Editing a minibinder against ribosomal protein bS20

The target is small ribosomal subunit protein bS20: MANTRSAKKMVRKIAARTDVNKARRSRVRTYVRKVEEAIASGDKPAAQEALKAAQPEIMRSVTKGVTHKNTASRKVSRLSARVKAMA

The starting design is a 69-residue minibinder: MSRKRRLIRIGKRLIRIYKRRLGEKGRRMLDLIMADLEEIERNEADDEDAVDDVLELIDAIEIIYRVHQ

Computed backbone of the complex, before any changes:
Amino acid sequence: MANTRSAKKMVRKIAARTDVNKARRSRVRTYVRKVEEAIASGDKPAAQEALKAAQPEIMRSVTKGVTHKNTASRKVSRLSARVKAMA
Amino acid sequence: MSRKRRLIRIGKRLIRIYKRRLGEKGRRMLDLIMADLEEIERNEADDEDAVDDVLELIDAIEIIYRVHQ
């Protein structure tokens, strides 16, 4: 596991260089994290509900001009596919 | 190397390390994340949105590992 410490340190360094702390990104990330947690738990109905709540927040970032429409659509599509793949 | 590509390399390395410690369910979930990383690598411009997407996937990798270890 020593390699994971080095990898995690590099992730933190890159994240610090990137403006990932903008208020818009923080709100969207909170909703996306809830979807990811529900997926990891194996609770498909909970993951479906979390995604239903996250979609409007992801799309609102497009309305506010911070995220391109196609990027937001791909983000929703990737999350949806993983929820669908749940047993 | 760009930030997107650097983060993708890190994410792939974490997946490979964590899969050795997880059961079939956790490994299958990480395989889906690997596919998403590869899609971003091929198909998204190297911009702030792509970097943010990869950071979100790395967070997902850590969540899956924490739940399934």

All structures, and all judgments of whether an edit strengthens, weakens or preserves binding, are computed rather than measured.

If we introduce E44P, we see tighter predicted binding. In the loop between binder helices 2 and 3, E44 forms salt bridges with target R74 and R78, whereas proline makes no lasting contact. The contacts do not explain the gain, though proline may stiffen the loop. This mutant becomes the parent sequence.

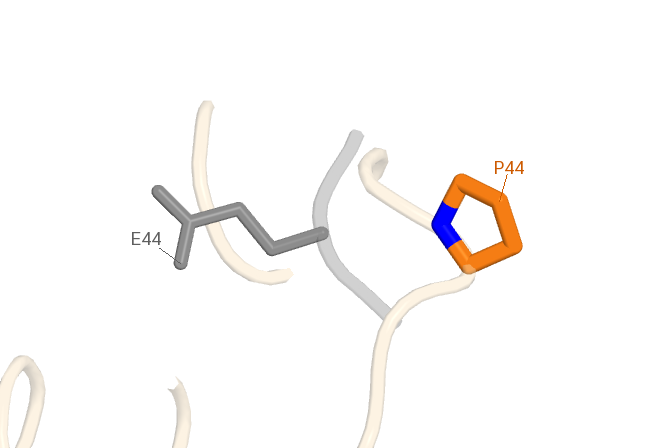
E44P, with the old binder laid onto the new pose, the old side chain gray and the new orange; target residues, blue in close-ups, are too distant to appear here. Here and below, any dashes link polar atoms that lie close in one sampled model; only those that persist from model to model count as bonds in the text.

D53T, in binder helix 3, has a neutral influence on predicted binding. Aspartate pairs with target K75 and R78, while threonine only grazes them and T71. These salt bridges seem dispensable, but the edit is not kept.

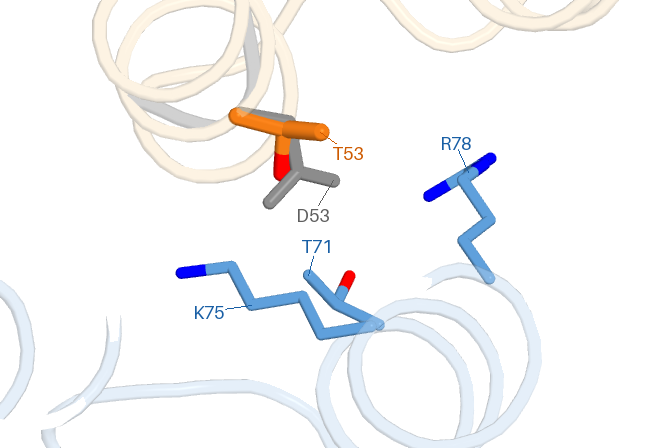
D53T beside target T71, K75 and R78.

The predicted interface of E56F is far worse than that of the parent sequence. E56, also in helix 3, lies against target K75 and forms a salt bridge with it. With phenylalanine, the binder cannot be placed reliably, which suggests that this charge pair matters. E56 stays.

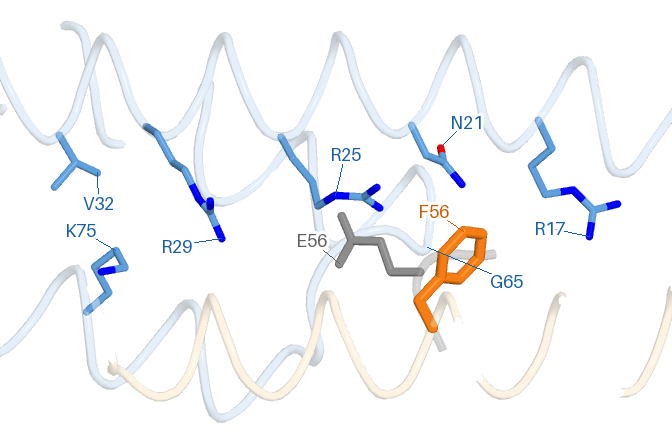
E56F with target residues including R25, R29, V32 and K75.

With R21L and D47P together, predicted affinity improves. Binder position 21, in helix 1, only brushes target T4 before and after, and position 47 has no stable contact either way. Proline may favor the start of helix 3, and helix 1 adjusts so that binder L14 meets target M10 and V11, but neither edit can be credited alone. Both enter the parent sequence.

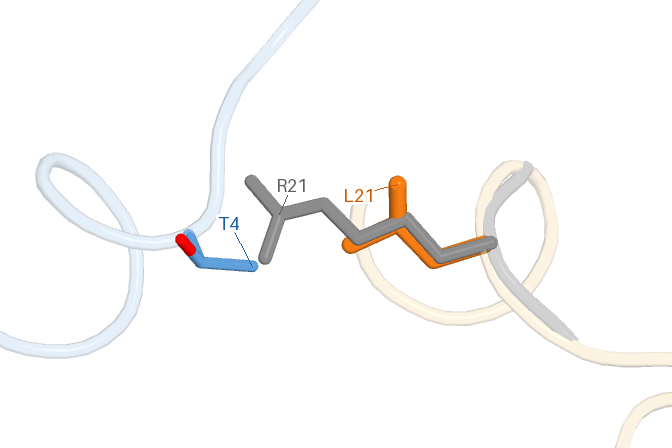
R21L near target T4, with the old binder laid onto the new pose.

The M1P mutant, modelled with the target, seems no different as a binder. Neither methionine nor proline at the binder's N terminus holds a contact with the target, and the parent sequence stands.

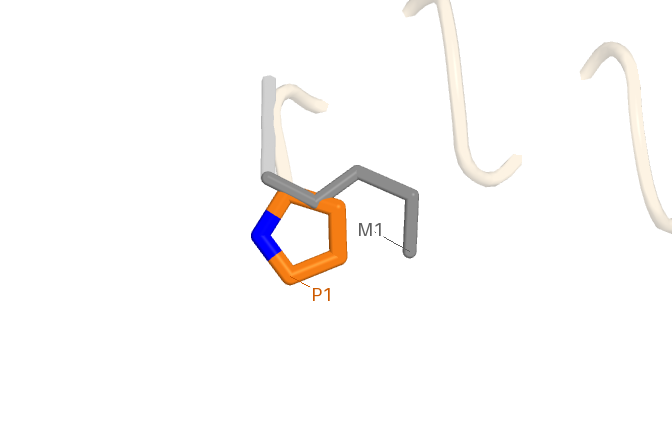
M1P, with no target residue near enough to draw.

E56F is evaluated again, now on the updated parent sequence, and the prediction is strongly unfavorable. Here glutamate rests against target R29 while pairing with K75, and the mutant again has no dependable placement. The intervening edits have not made room for it, and it is dropped.

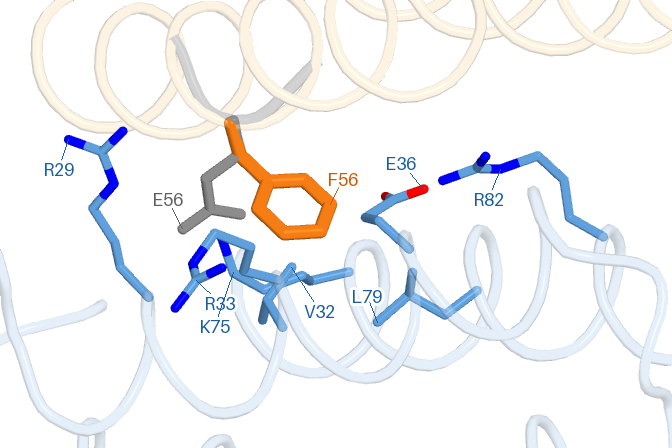
E56F laid onto the earlier pose, with target residues including R29, V32, R33 and K75.

If we introduce D53K and L55H, we see much looser predicted binding. In helix 3 of the parent sequence, D53 pairs with target K75 and R78, and L55 skims target I14, T18 and R29. The mutant's binding mode is uncertain. Since threonine is tolerated at 53, lysine may go further and repel its basic neighbors, although histidine could also be responsible. Neither is kept.

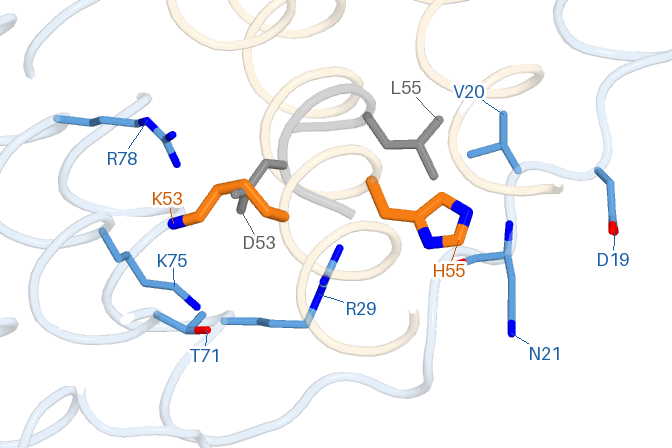
L55H and D53K with target residues including N21, R29, K75 and R78.

D49H, early in binder helix 3, strongly disfavors binding in the prediction. Aspartate hydrogen-bonds to target H68, including its backbone, and to T71. Histidine merely leans on target T67 and T71, and the whole binder shifts. The site probably needs a compact hydrogen-bond acceptor, so D49 stays.

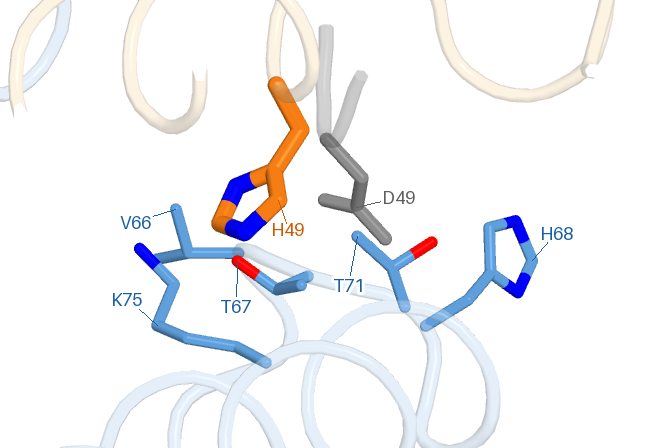
D49H beside target V66, T67, H68, T71 and K75.

For R20Y with E39Y, the computed interface is far worse than that of the parent sequence. Binder R20, in helix 1, touches target M1, and E39, in helix 2, pairs with target R74. Neither tyrosine keeps a contact. Losing an acid opposite a basic surface is a plausible cause, but the edits are not separated, and both are discarded.

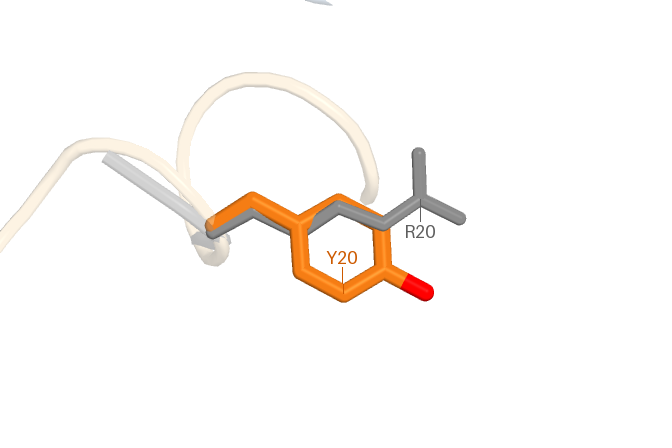
R20Y, with the old binder laid onto the new pose and no target residue in range.

With E56Y and I63N, predicted affinity falls sharply. These helix 3 edits remove the salt bridge to target K75 and an isoleucine that sits against target E36 and E37. No trustworthy pose emerges. The result resembles E56F, though I63N may contribute, and the parent sequence is unchanged.

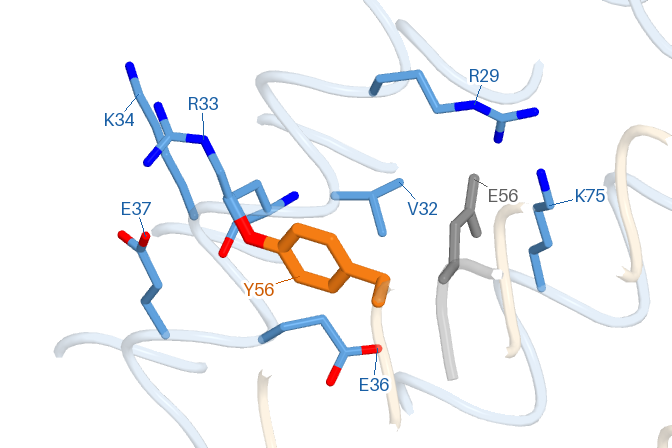
E56Y with target residues including R29, V32, E36 and K75.

The mutant carrying Y18F and E56L, modelled in the complex, appears a much weaker binder and is set aside. Binder Y18, in helix 1, contacts target A7 and loses only its hydroxyl, while position 56 loses the charge that pairs with target K75. The new contacts cannot be read reliably, but the earlier results make E56L the likelier cause.

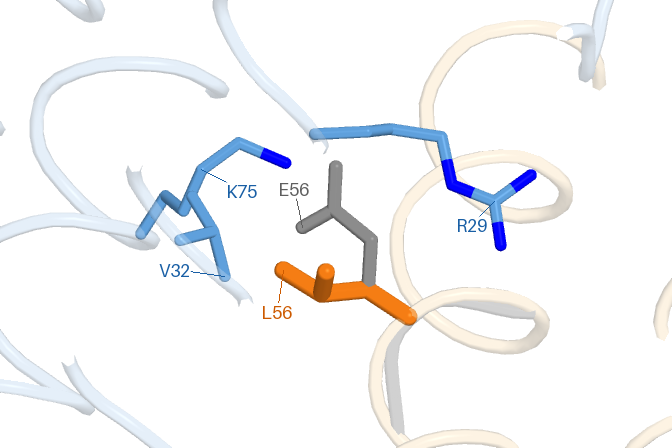
E56L laid onto the earlier pose, beside target R29, V32 and K75.

I17Q is assessed next, and the computed call is neutral. In binder helix 1, a nonpolar contact with target A7 gives way to a hydrogen bond with target T4. Nearby, binder R6 gains contact with target M10 as binder R13 and L14 lose it. The exchanges apparently balance, and I17 stays.

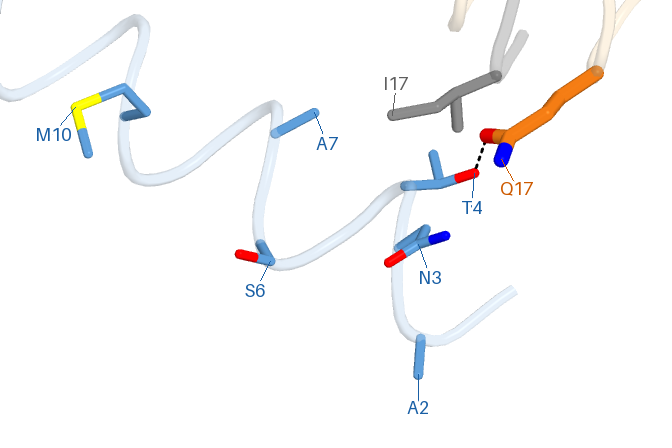
I17Q with target residues including N3, T4, A7 and M10.

If we introduce Y18G and D36W, we expect much looser binding. Y18 had touched target A7, and D36, in helix 2, had lain along target R78 and paired with R82. The mutant finds no convincing pose. Glycine may destabilize helix 1, and tryptophan puts bulk where a complementary charge was. Either could be the cause, and neither is kept.

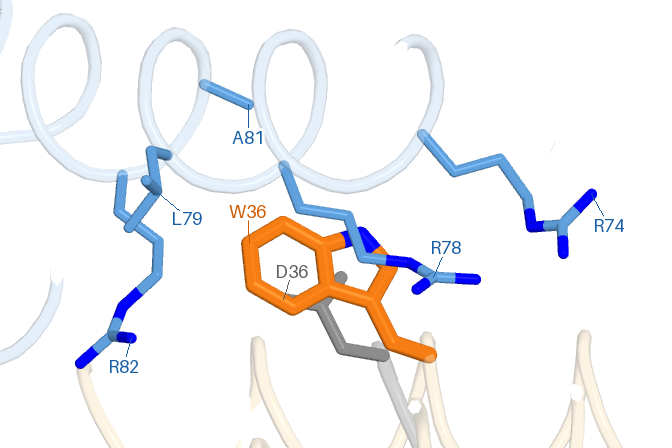
D36W with target residues including R74, R78 and R82.

R20K with D49I strongly disfavors predicted binding. Lysine loses the arginine's contact with target M1. Isoleucine still fits against target T67, H68 and T71, but its side chain cannot make the aspartate's hydrogen bonds. That echoes D49H and points to position 49, without isolating it. The pair is dropped.

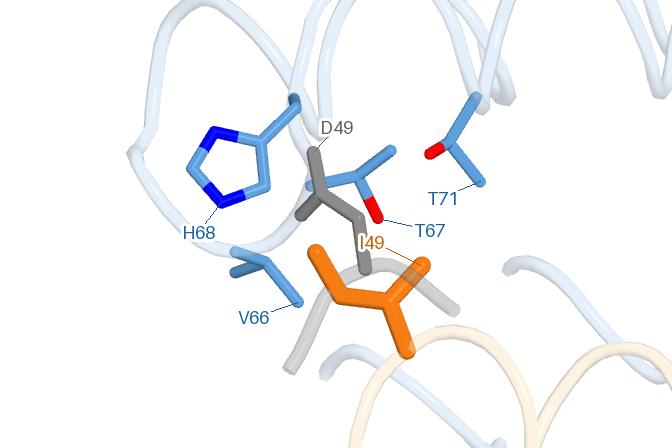
D49I beside target V66, T67, H68 and T71.

The modelled interface for D49N with D59Q is far worse than that of the parent sequence, which stands. Asparagine touches target T67 and T71 but loses the hydrogen bonds despite its similar size. Further along helix 3, glutamine settles against target R33, which D59 had hardly reached. The carboxylate at 49 may matter as well as the shape, although D59Q could share the blame.

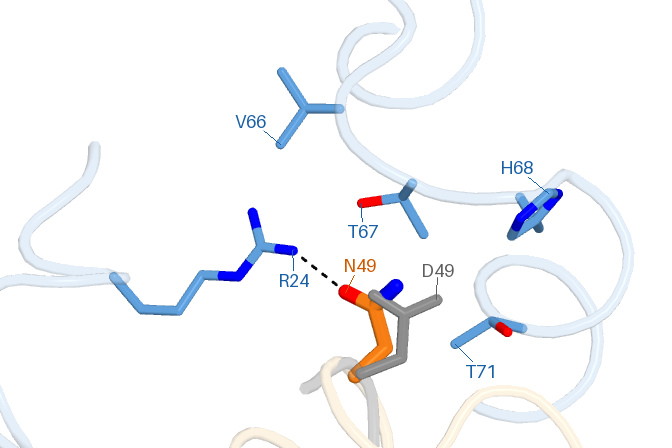
D49N with target R24, V66, T67, H68 and T71.

With E56Q and H68E, predicted affinity is greatly diminished, and the binder has no assured placement. Glutamine keeps the size of E56 but cannot form its salt bridge with target K75. Binder H68, at the end of helix 3, had hydrogen-bonded to the backbone of target A40, which glutamate may be unable to do. Both losses could count, and neither edit is kept.

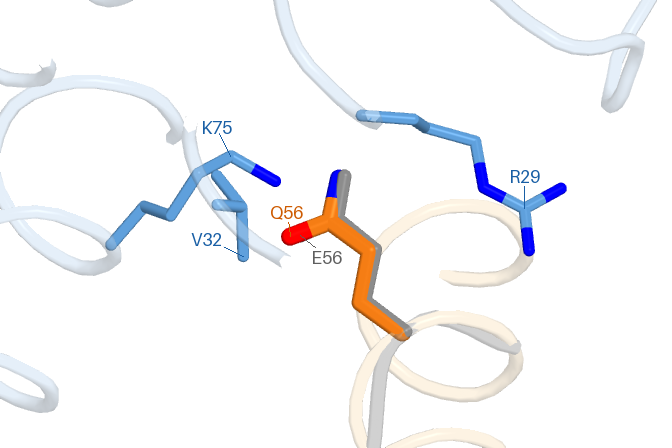
E56Q laid onto the earlier pose, beside target R29, V32 and K75.

The mutant with Y18R and R20A, modelled with the target, seems a stronger binder. R18 only grazes target A7 and V11, where tyrosine had rested on A7, and alanine gives up the contact with target M1. Elsewhere, binder L55 closes onto target T18. These contacts do not readily explain the gain or assign it to one edit. Both are carried forward.

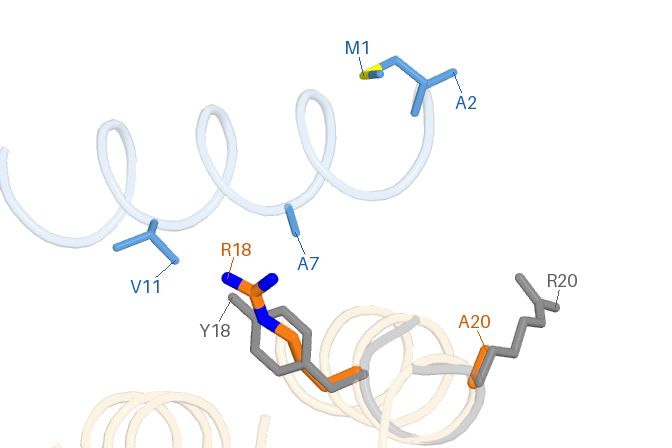
Y18R and R20A with target M1, A2, A7 and V11.

The best design combines Y18R, R20A, R21L, E44P and D47P. Its interface is modelled with confidence, and it is predicted to bind far better than the starting design: MSRKRRLIRIGKRLIRIRKALLGEKGRRMLDLIMADLEEIERNPADPEDAVDDVLELIDAIEIIYRVHQ

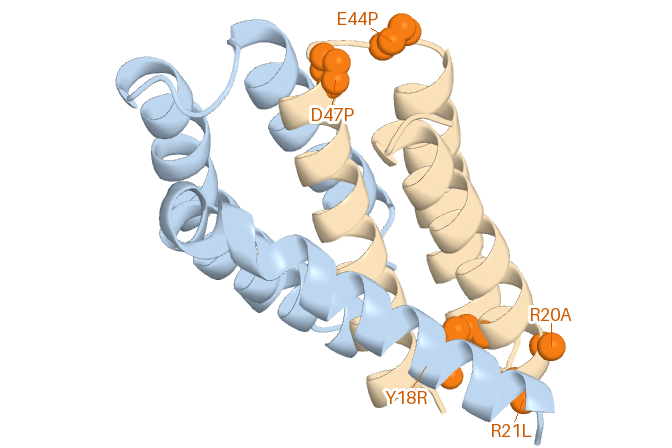
The final complex, with the target pale blue, the binder pale orange and side chains that differ from the start as orange spheres.

The predictions favor a binder that presents acids to this target's basic helices. The clearest preferences are glutamate at binder position 56, paired with target K75, and aspartate at 49, hydrogen-bonded to target T71 and the H68 backbone. Every mutant replacing either fares far worse. Binder D36 and E39, facing target R74, R78 and R82, also look worth keeping, though they were changed only alongside other edits. D53 tolerates threonine, but a positive charge there is suspect. In the final model, binder E48, D52 and D59 extend the charge pairing to target R24, R25 and R33.

Nonpolar side chains complete the modelled interface, with binder I10 and L14 along target A7, M10, V11 and I14, and binder M29 and V67 against target A40, although these positions were not varied. The predicted gains come from the margins: prolines around the start of helix 3 and edits near the end of helix 1. The predictions therefore favor adjusting those margins while avoiding aromatic, aliphatic or even amide replacements at 49 and 56.